# Shaping a nanobody against a bacterial acylphosphatase

The target is an acylphosphatase from Bacteroidota, a small enzyme of a family that hydrolyses acyl phosphates. The site spans two helices, a loop and the strand that follows it.

Target sequence: MPVKSIFLVIAGRVQGVGYRYFAQHKAVELNLSGWVKNTPDGKVEIEATGEPENLNVFVGWMKIGPARAIIKTFAVSEITPTRTFTNFTIR

Starting nanobody: QLQLVESGGGLVQAGGSLRLSCTASGSADSMGWFRQGPGKEREFVASILVRSGRTYYVDSVKGRFTISRDNAKNTLYLQMNSLKSEDTAVYYCAALTEDRGNFRDHWGKGTRVTVSS

Predicted starting complex, target first:
């Protein structure tokens, strides 16, 4: 299967709850590359690239989140990647 | 190791209902259902946060499926109403355990749901 790239924007109680570590953990397990960051306005943004099945499972886990997270909005879009990534980092 | 055992799958006609169960061998922090239809990729269906009871659903099942949990039995349920042929899939129970920033996911072997027209 060809790889695809997605971009996620998650809002709610999503900063300071372990969300970025959770995202990185799942991305590594699912062989995804990209990044996750906290935004100044209190959201989490993610760019992820990998096989479509792995991305679907990743998105599912991002909707679940770590136990302390409260997700109020969740947006996902397919994108052209900003560059080639070889790992998955926390920014 | 947390073990998850699904049951309740089967053959049902469109418009019908099924209730899936997933019994866990211990506590989890969150639980949910994924599914994989014929020739399709595995997708998220629904989840529940164990402590708060907060639920999430993929749009295609919202209003038709209800996720719930019996804390005393460590059992997760998925009530599936108004079933459509597109709901045909193997349904997987999934759970997340968290320990001081370490996350571990657990998966059942799946239970097959076939919706006939």
């Amino acid at each position: 299967m060809p790889v695809k790239s997605i971009f996620l924007v998650i809002a709610g109680r999503v900063q300071g709850v372990g969300y970025r570590y959770f995202a990185q953990h799942k991305a590594v397990e699912l062989n995804l590359s990209g990044w996750v960051k906290n935004t100044p306005d209190g959201k989490v943004e993610i760019e992820a690239t990998g096989e479509p099945e792995n991305l679907n499972v990743f998105v599912g886990w991002m909707k679940i989140g770590p136990a302390r997270a409260i997700i109020k909005t969740f947006a996902v879009s397919e994108i052209t990647p900003t560059r080639t990534f070889t790992n998955f980092t926390i920014r | 190791q947390l073990q998850l055992v699904e049951s309740g799958g089967g053959l049902v006609q469109a418009g019908g209902s099924l209730r899936l169960s997933c019994t866990a061998s211990g506590s989890a922090d969150s639980m949910g259902w994924f599914r994989q239809g014929p020739g399709k990729e595995r997708e998220f269906v629904a989840s529940i946060l164990v402590r708060s009871g907060r639920t999430y659903y993929v749009d295609s099942v919202k209003g038709r499926f209800t996720i719930s949990r019996d804390n005393a039995k460590n059992t997760l349920y998925l009530q599936m109403n108004s079933l459509k042929s597109e709901d045909t899939a193997v349904y997987y129970c999934a759970a997340l355990t968290e320990d001081r920033g370490n996350f571990r996911d657990h998966w059942g072997k799946g239970t097959r749901v076939t919706v006939s027209s």

Every structure and outcome here is predicted, and none has been measured. Each candidate makes one change to the parent, the best design so far. Numbering is sequential along each chain and follows no antibody scheme.

## The target's loop and helices

Leu49Phe changes a binder leucine that only grazes the target's Ile64, Ala67 and Ala69. The modelled interaction is about the same, so the parent stays. Phenylalanine rests against Ile64 and Ala67, but extra nonpolar contact here seems to add little.

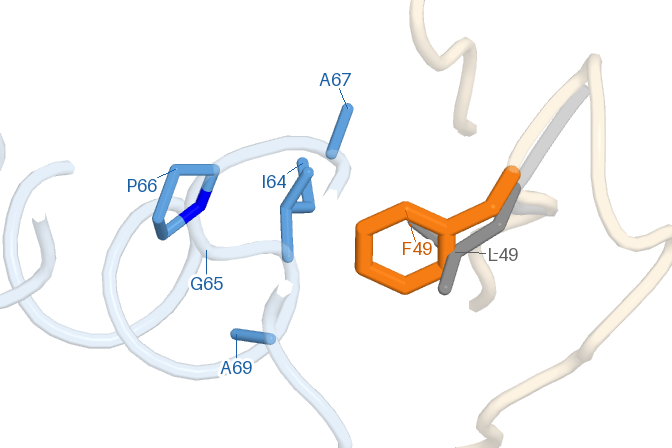
Leu49Phe, with the old side chain in gray, the new one in orange, and target residues including Ile64, Ala67 and Ala69 in blue. Throughout, dashed lines are the polar contacts of just the one model drawn; the discussion ignores those that don't recur across predictions.

Phe103Met replaces a ring that lies against the target's Tyr21, Phe22, His25 and Pro66, at a position whose backbone hydrogen-bonds to His25. The modelled interaction gets far weaker. No reliable pose emerges, though a flexible chain is plausibly a poor substitute for a flat ring among these cyclic side chains.

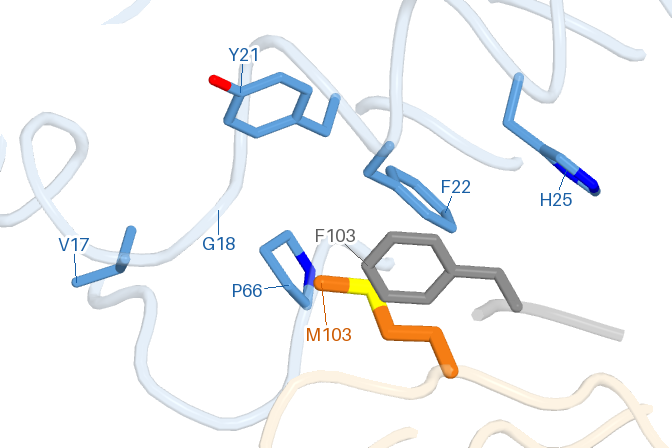
Phe103Met beside target Tyr21, Phe22, His25 and Pro66.

The binder's Asp105 touches the target's Trp61 and forms a salt bridge with Lys26, while sitting near the like charge of Glu29. With Asp105Met, the modelled interaction is much weaker. The binder cannot be placed with confidence, but a long, greasy side chain may be ill-suited to these charged neighbours.

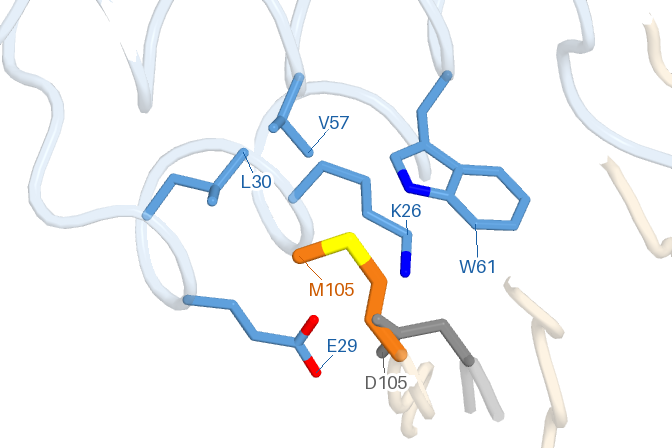
Asp105Met near target Lys26, Glu29 and Trp61.

Ser47Tyr puts a large ring where a small binder serine meets the target's Ile64. This weakens the modelled interaction. The pose is uncertain, so crowding against Ile64 is only a guess.

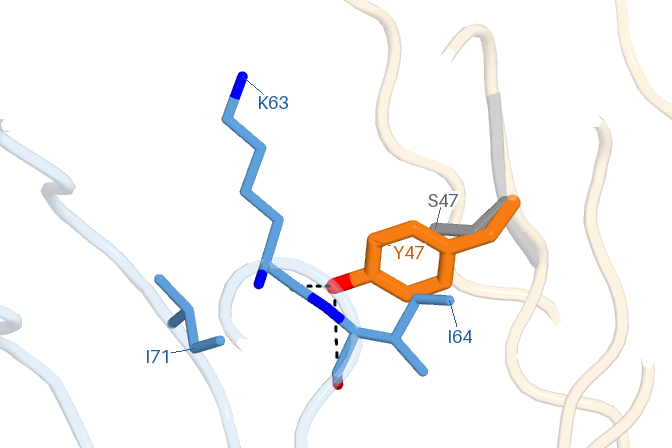
Ser47Tyr with target Lys63, Ile64 and Ile71.

Leu96Val shortens a binder side chain that contacts the target's Phe22 and Trp61. The modelled interaction gets weaker, and there is no dependable pose to inspect. In this parent, the leucine's extra reach may help seat the binder.

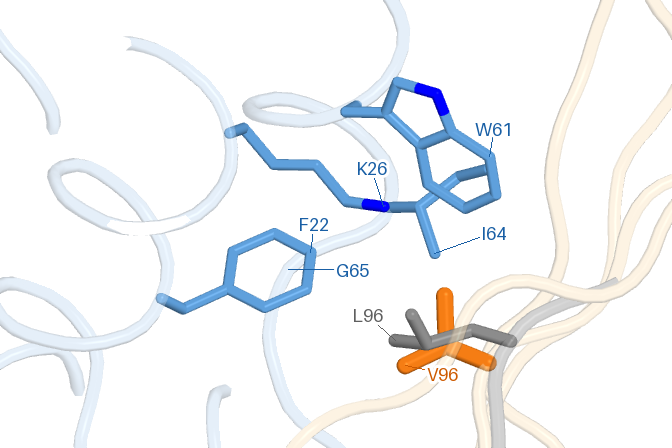
Leu96Val with target Phe22 and Trp61.

Leu49Asp brings a negative charge to the position lightly touching the target's Ile64, Ala67 and Ala69. The modelled interaction hardly moves, and leucine stays. Aspartate only brushes Ala67, and the binder's Phe34 loses contact with target Trp61. The leucine apparently contributes little that can be lost.

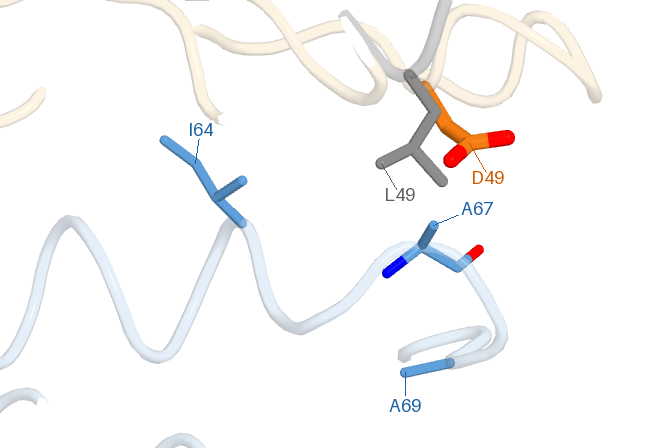
Leu49Asp near target Ile64, Ala67 and Ala69.

Asp105Asn keeps the shape but removes the charge of the residue beside the target's Lys26, Glu29 and Trp61. The result is a weaker modelled interaction, with no trustworthy pose. Asparagine cannot form the salt bridge to Lys26, and it may offer too little in exchange.

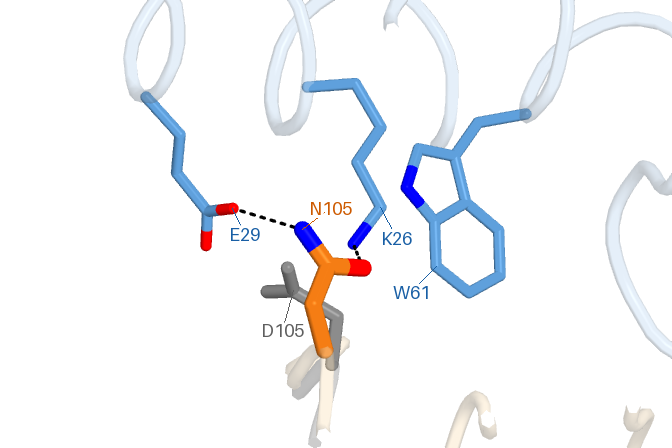
Asp105Asn beside target Lys26, Glu29 and Trp61.

Asp105Ser trades the same aspartate, with its bridge to Lys26, for a short hydroxyl side chain. The modelled interaction gets stronger, and this candidate becomes the parent. Serine hydrogen-bonds to both Lys26 and Glu29 on the target and still touches Trp61, although the binder's Phe34 no longer does. Relief of the repulsion from Glu29 probably helps. Methionine and asparagine also remove the charge, however, so serine's small size and hydrogen-bond geometry likely matter too.

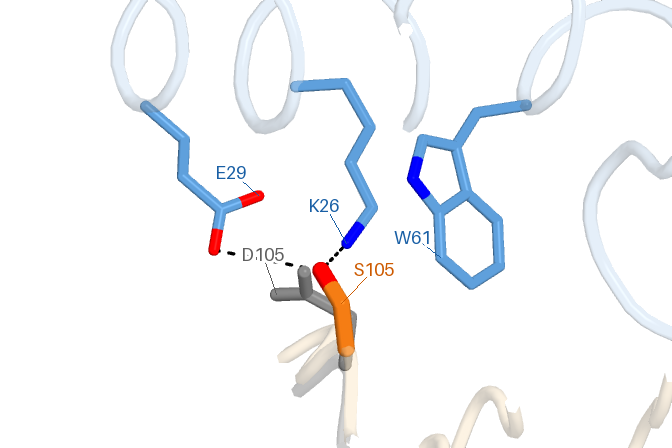
Asp105Ser with target Lys26, Glu29 and Trp61.

## The fringe of the interface and the target's strand

Ser30Gln lengthens a binder residue that skims the target's Ile64 and Gly65. The modelled interaction weakens. Glutamine presses against Ile64 and hydrogen-bonds to the Gly65 backbone, while binder Phe34 gains target Val57 and binder Arg42 forms a salt bridge with target Glu53. Yet Phe34 leaves Ile64, and on the target's strand, binder Arg54 loses Ile70 and binder Tyr56 loses its hydrogen bond to Ile71. Those losses seem to outweigh the gains.

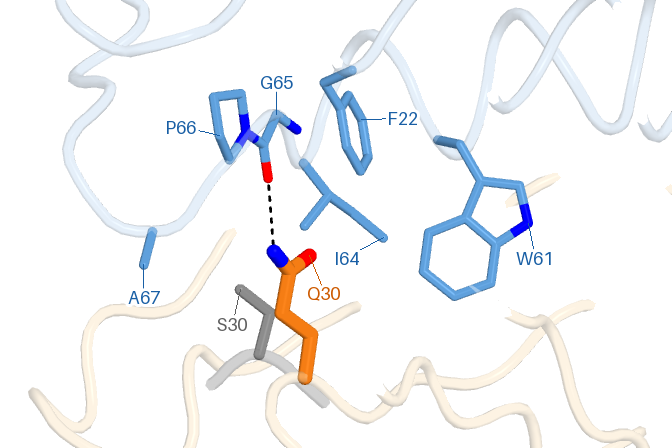
Ser30Gln near target Ile64, Gly65 and Pro66.

Ala95Tyr greatly enlarges a binder residue in marginal contact with the target's Trp61. A far weaker modelled interaction follows. Tyrosine adds no real contact with Trp61. The binder's Ser30 gains a hydrogen bond to target Gly65, but its Phe44 loses Ile64, and its Glu98 loses both its contact with Pro66 and its hydrogen bond to Ala67. The bulky ring may disturb the binder's own packing and displace these residues.

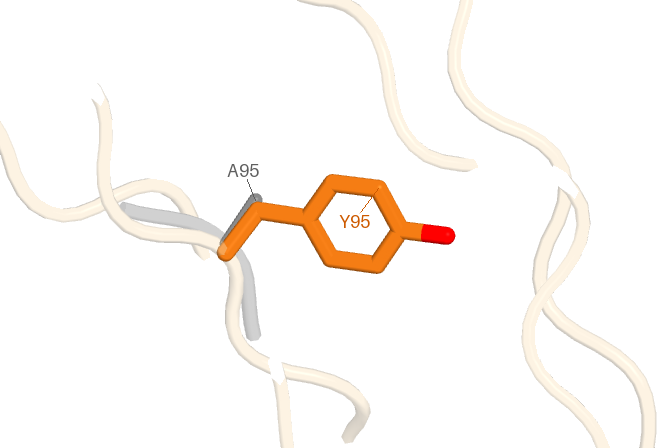
Ala95Tyr, with no target residue close enough to be drawn.

Arg54Tyr swaps out a binder arginine that leans on Ile70 in the target's strand. The modelled interaction becomes much stronger, and the change joins Ser105 in the parent. Tyrosine keeps the Ile70 contact and hydrogen-bonds to the backbone of Ile71. The binder's Tyr56 gives up its own bond to that backbone and gains target Lys63, while binder Phe103 loses Tyr21. A stiff ring with a hydroxyl probably suits a strand that offers both a nonpolar side chain and an accessible backbone.

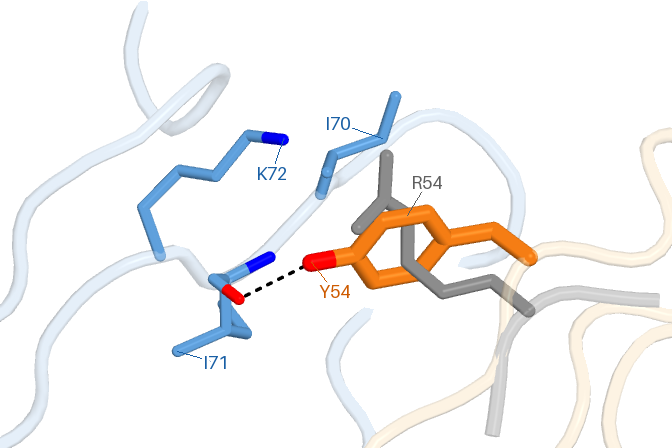
Arg54Tyr alongside target Ile70, Ile71 and Lys72.

## The aromatic patch and the end of the second helix

Phe103Ile removes the binder ring that now touches the target's Phe22, His25 and Pro66. The modelled interaction weakens sharply. Isoleucine keeps Phe22 and His25, including the backbone hydrogen bond, but loses Pro66. Binder Phe34 regains target Trp61. Taken with the methionine result, this suggests that the position needs the breadth of a ring as well as hydrophobicity.

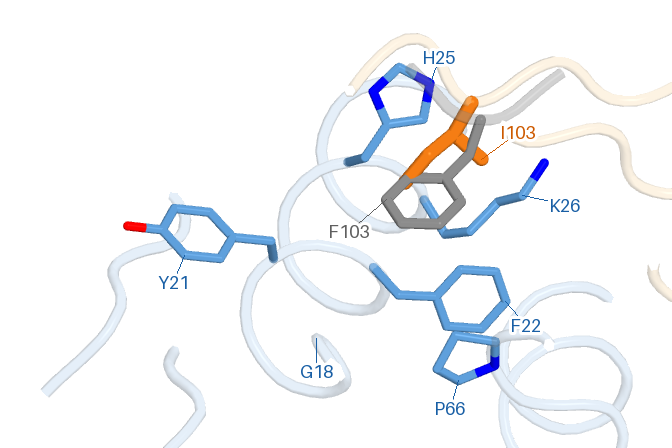
Phe103Ile among target Tyr21, Phe22, His25 and Pro66.

Ser47Leu places a larger, nonpolar side chain where the binder's serine meets target Ile64. The modelled interaction comes out far weaker. Leucine also touches Ile64, so the contacts do not explain the drop. Since tyrosine was also unfavorable, space here may be tight.

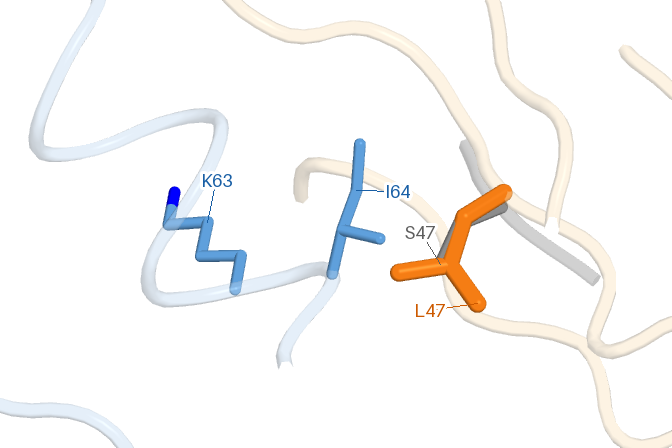
Ser47Leu next to target Lys63 and Ile64.

Leu49Lys changes a leucine that, in this parent, sits loosely by the target's Ile64, Pro66, Ala67, Ala69 and Ile70. The modelled interaction gets far stronger, making this the new parent. Lysine hydrogen-bonds to the backbones of Ile64, Gly65 and Pro66 and lies against Ala67. Elsewhere, binder Phe103 regains Tyr21 and loses its backbone bond to His25.

Backbone carbonyls at the end of a helix often lack partners and welcome a positive group. That would explain why lysine helps where phenylalanine and aspartate, whose side chains cannot donate such bonds, make little difference.

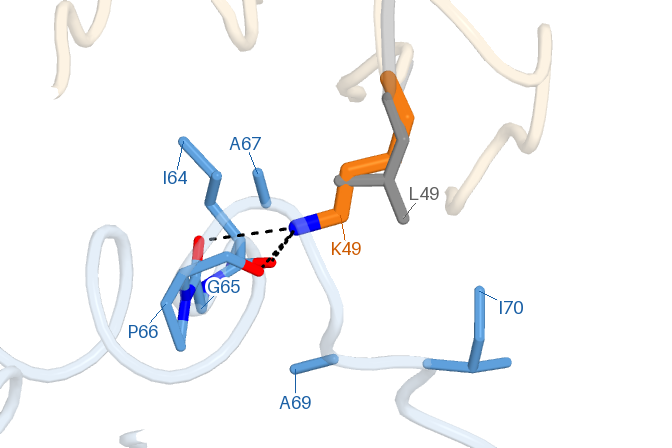
Leu49Lys with target Ile64, Gly65, Pro66 and Ala67.

## Nonpolar contacts on the helices and strand

Leu96Val is now made in a parent carrying Lys49, Tyr54 and Ser105, where the leucine still contacts target Phe22 and Trp61. The modelled interaction is essentially unchanged, and the parent stays. Valine reaches both rings. Binder Ala94 loses Trp61, while Ser105 makes a hydrogen bond to Glu29 that the current parent lacks. The same change was costly in the starting design, so contacts acquired since may make the shorter side chain tolerable.

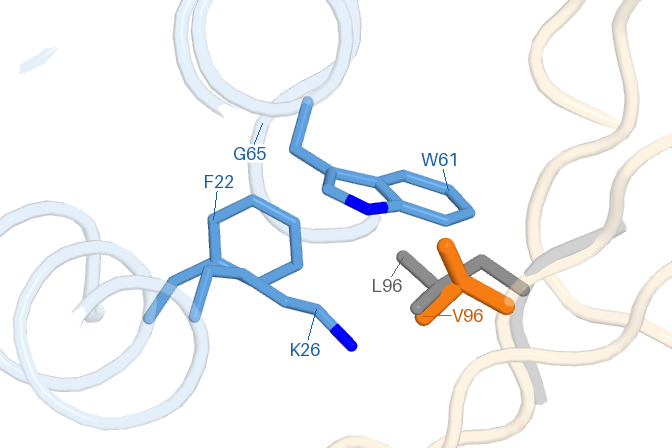
Leu96Val near target Phe22, Lys26 and Trp61.

Tyr56Met replaces a binder ring resting on the target's Lys63 and Ile71. The modelled interaction holds about level, and tyrosine is retained. Methionine keeps both contacts, and binder Phe103 recovers its backbone bond to His25. With Tyr54 bonding to the strand, position 56 may need only to supply packing.

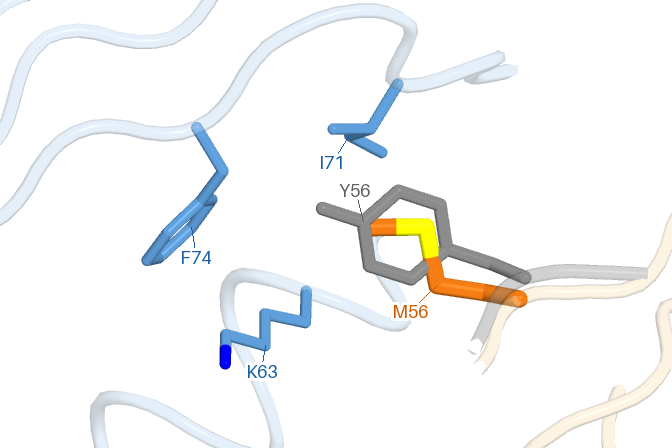
Tyr56Met beside target Lys63, Ile71 and Phe74.

Leu96Phe enlarges the binder residue that meets target Phe22 and Trp61. The modelled interaction gets weaker. Phenylalanine keeps both contacts and adds Lys26 and Pro66, while binder Phe34 gains Trp61 and Ser105 bonds to Glu29. These added contacts do not account for the result, though the ring may be slightly too large to fit comfortably.

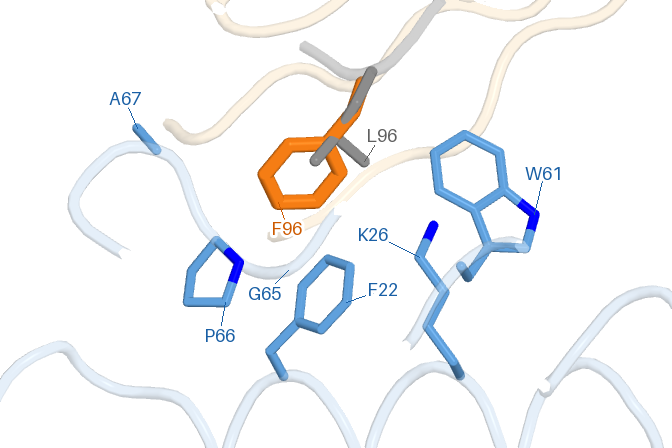
Leu96Phe among target Phe22, Lys26, Trp61 and Pro66.

## The whole interface

The best design carries Leu49Lys, Arg54Tyr and Asp105Ser, and its modelled interaction is far stronger than that of the start.

Final nanobody: QLQLVESGGGLVQAGGSLRLSCTASGSADSMGWFRQGPGKEREFVASIKVRSGYTYYVDSVKGRFTISRDNAKNTLYLQMNSLKSEDTAVYYCAALTEDRGNFRSHWGKGTRVTVSS

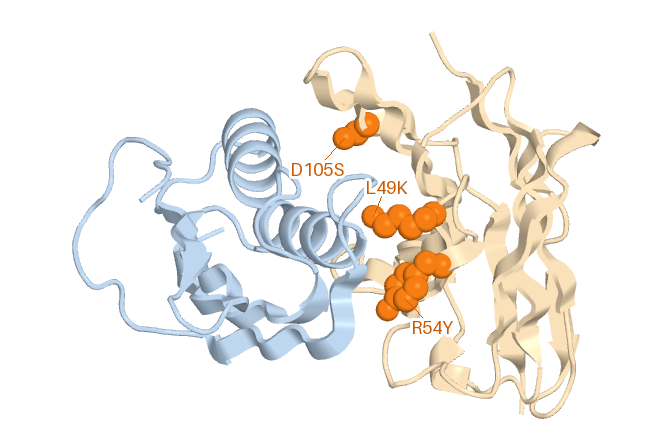
The final complex, with the target in pale blue, the binder in pale orange, and the changed side chains Lys49, Tyr54 and Ser105 as orange spheres.

The confidently predicted interface has a nonpolar centre, where the binder's Phe34, Phe44, Ala94, Leu96 and Trp107 cover the target's Val57, Gly60, Trp61 and Ile64. Around it, the predictions favor lysine at binder position 49 to bond with the backbone of target Ile64 to Pro66, and tyrosine at 54 to engage the strand at Ile70 and Ile71. They also favor phenylalanine at 103 against the target's aromatic patch and Pro66, and a small, polar serine at 105 beside Lys26 and Glu29.

Position 56 accepts tyrosine or methionine. Leucine is the safest choice at 96, where valine's effect depends on the parent. The predictions argue against added bulk at 30, 47, 95 and 96, against methionine or asparagine at 105, and against giving up the ring at 103.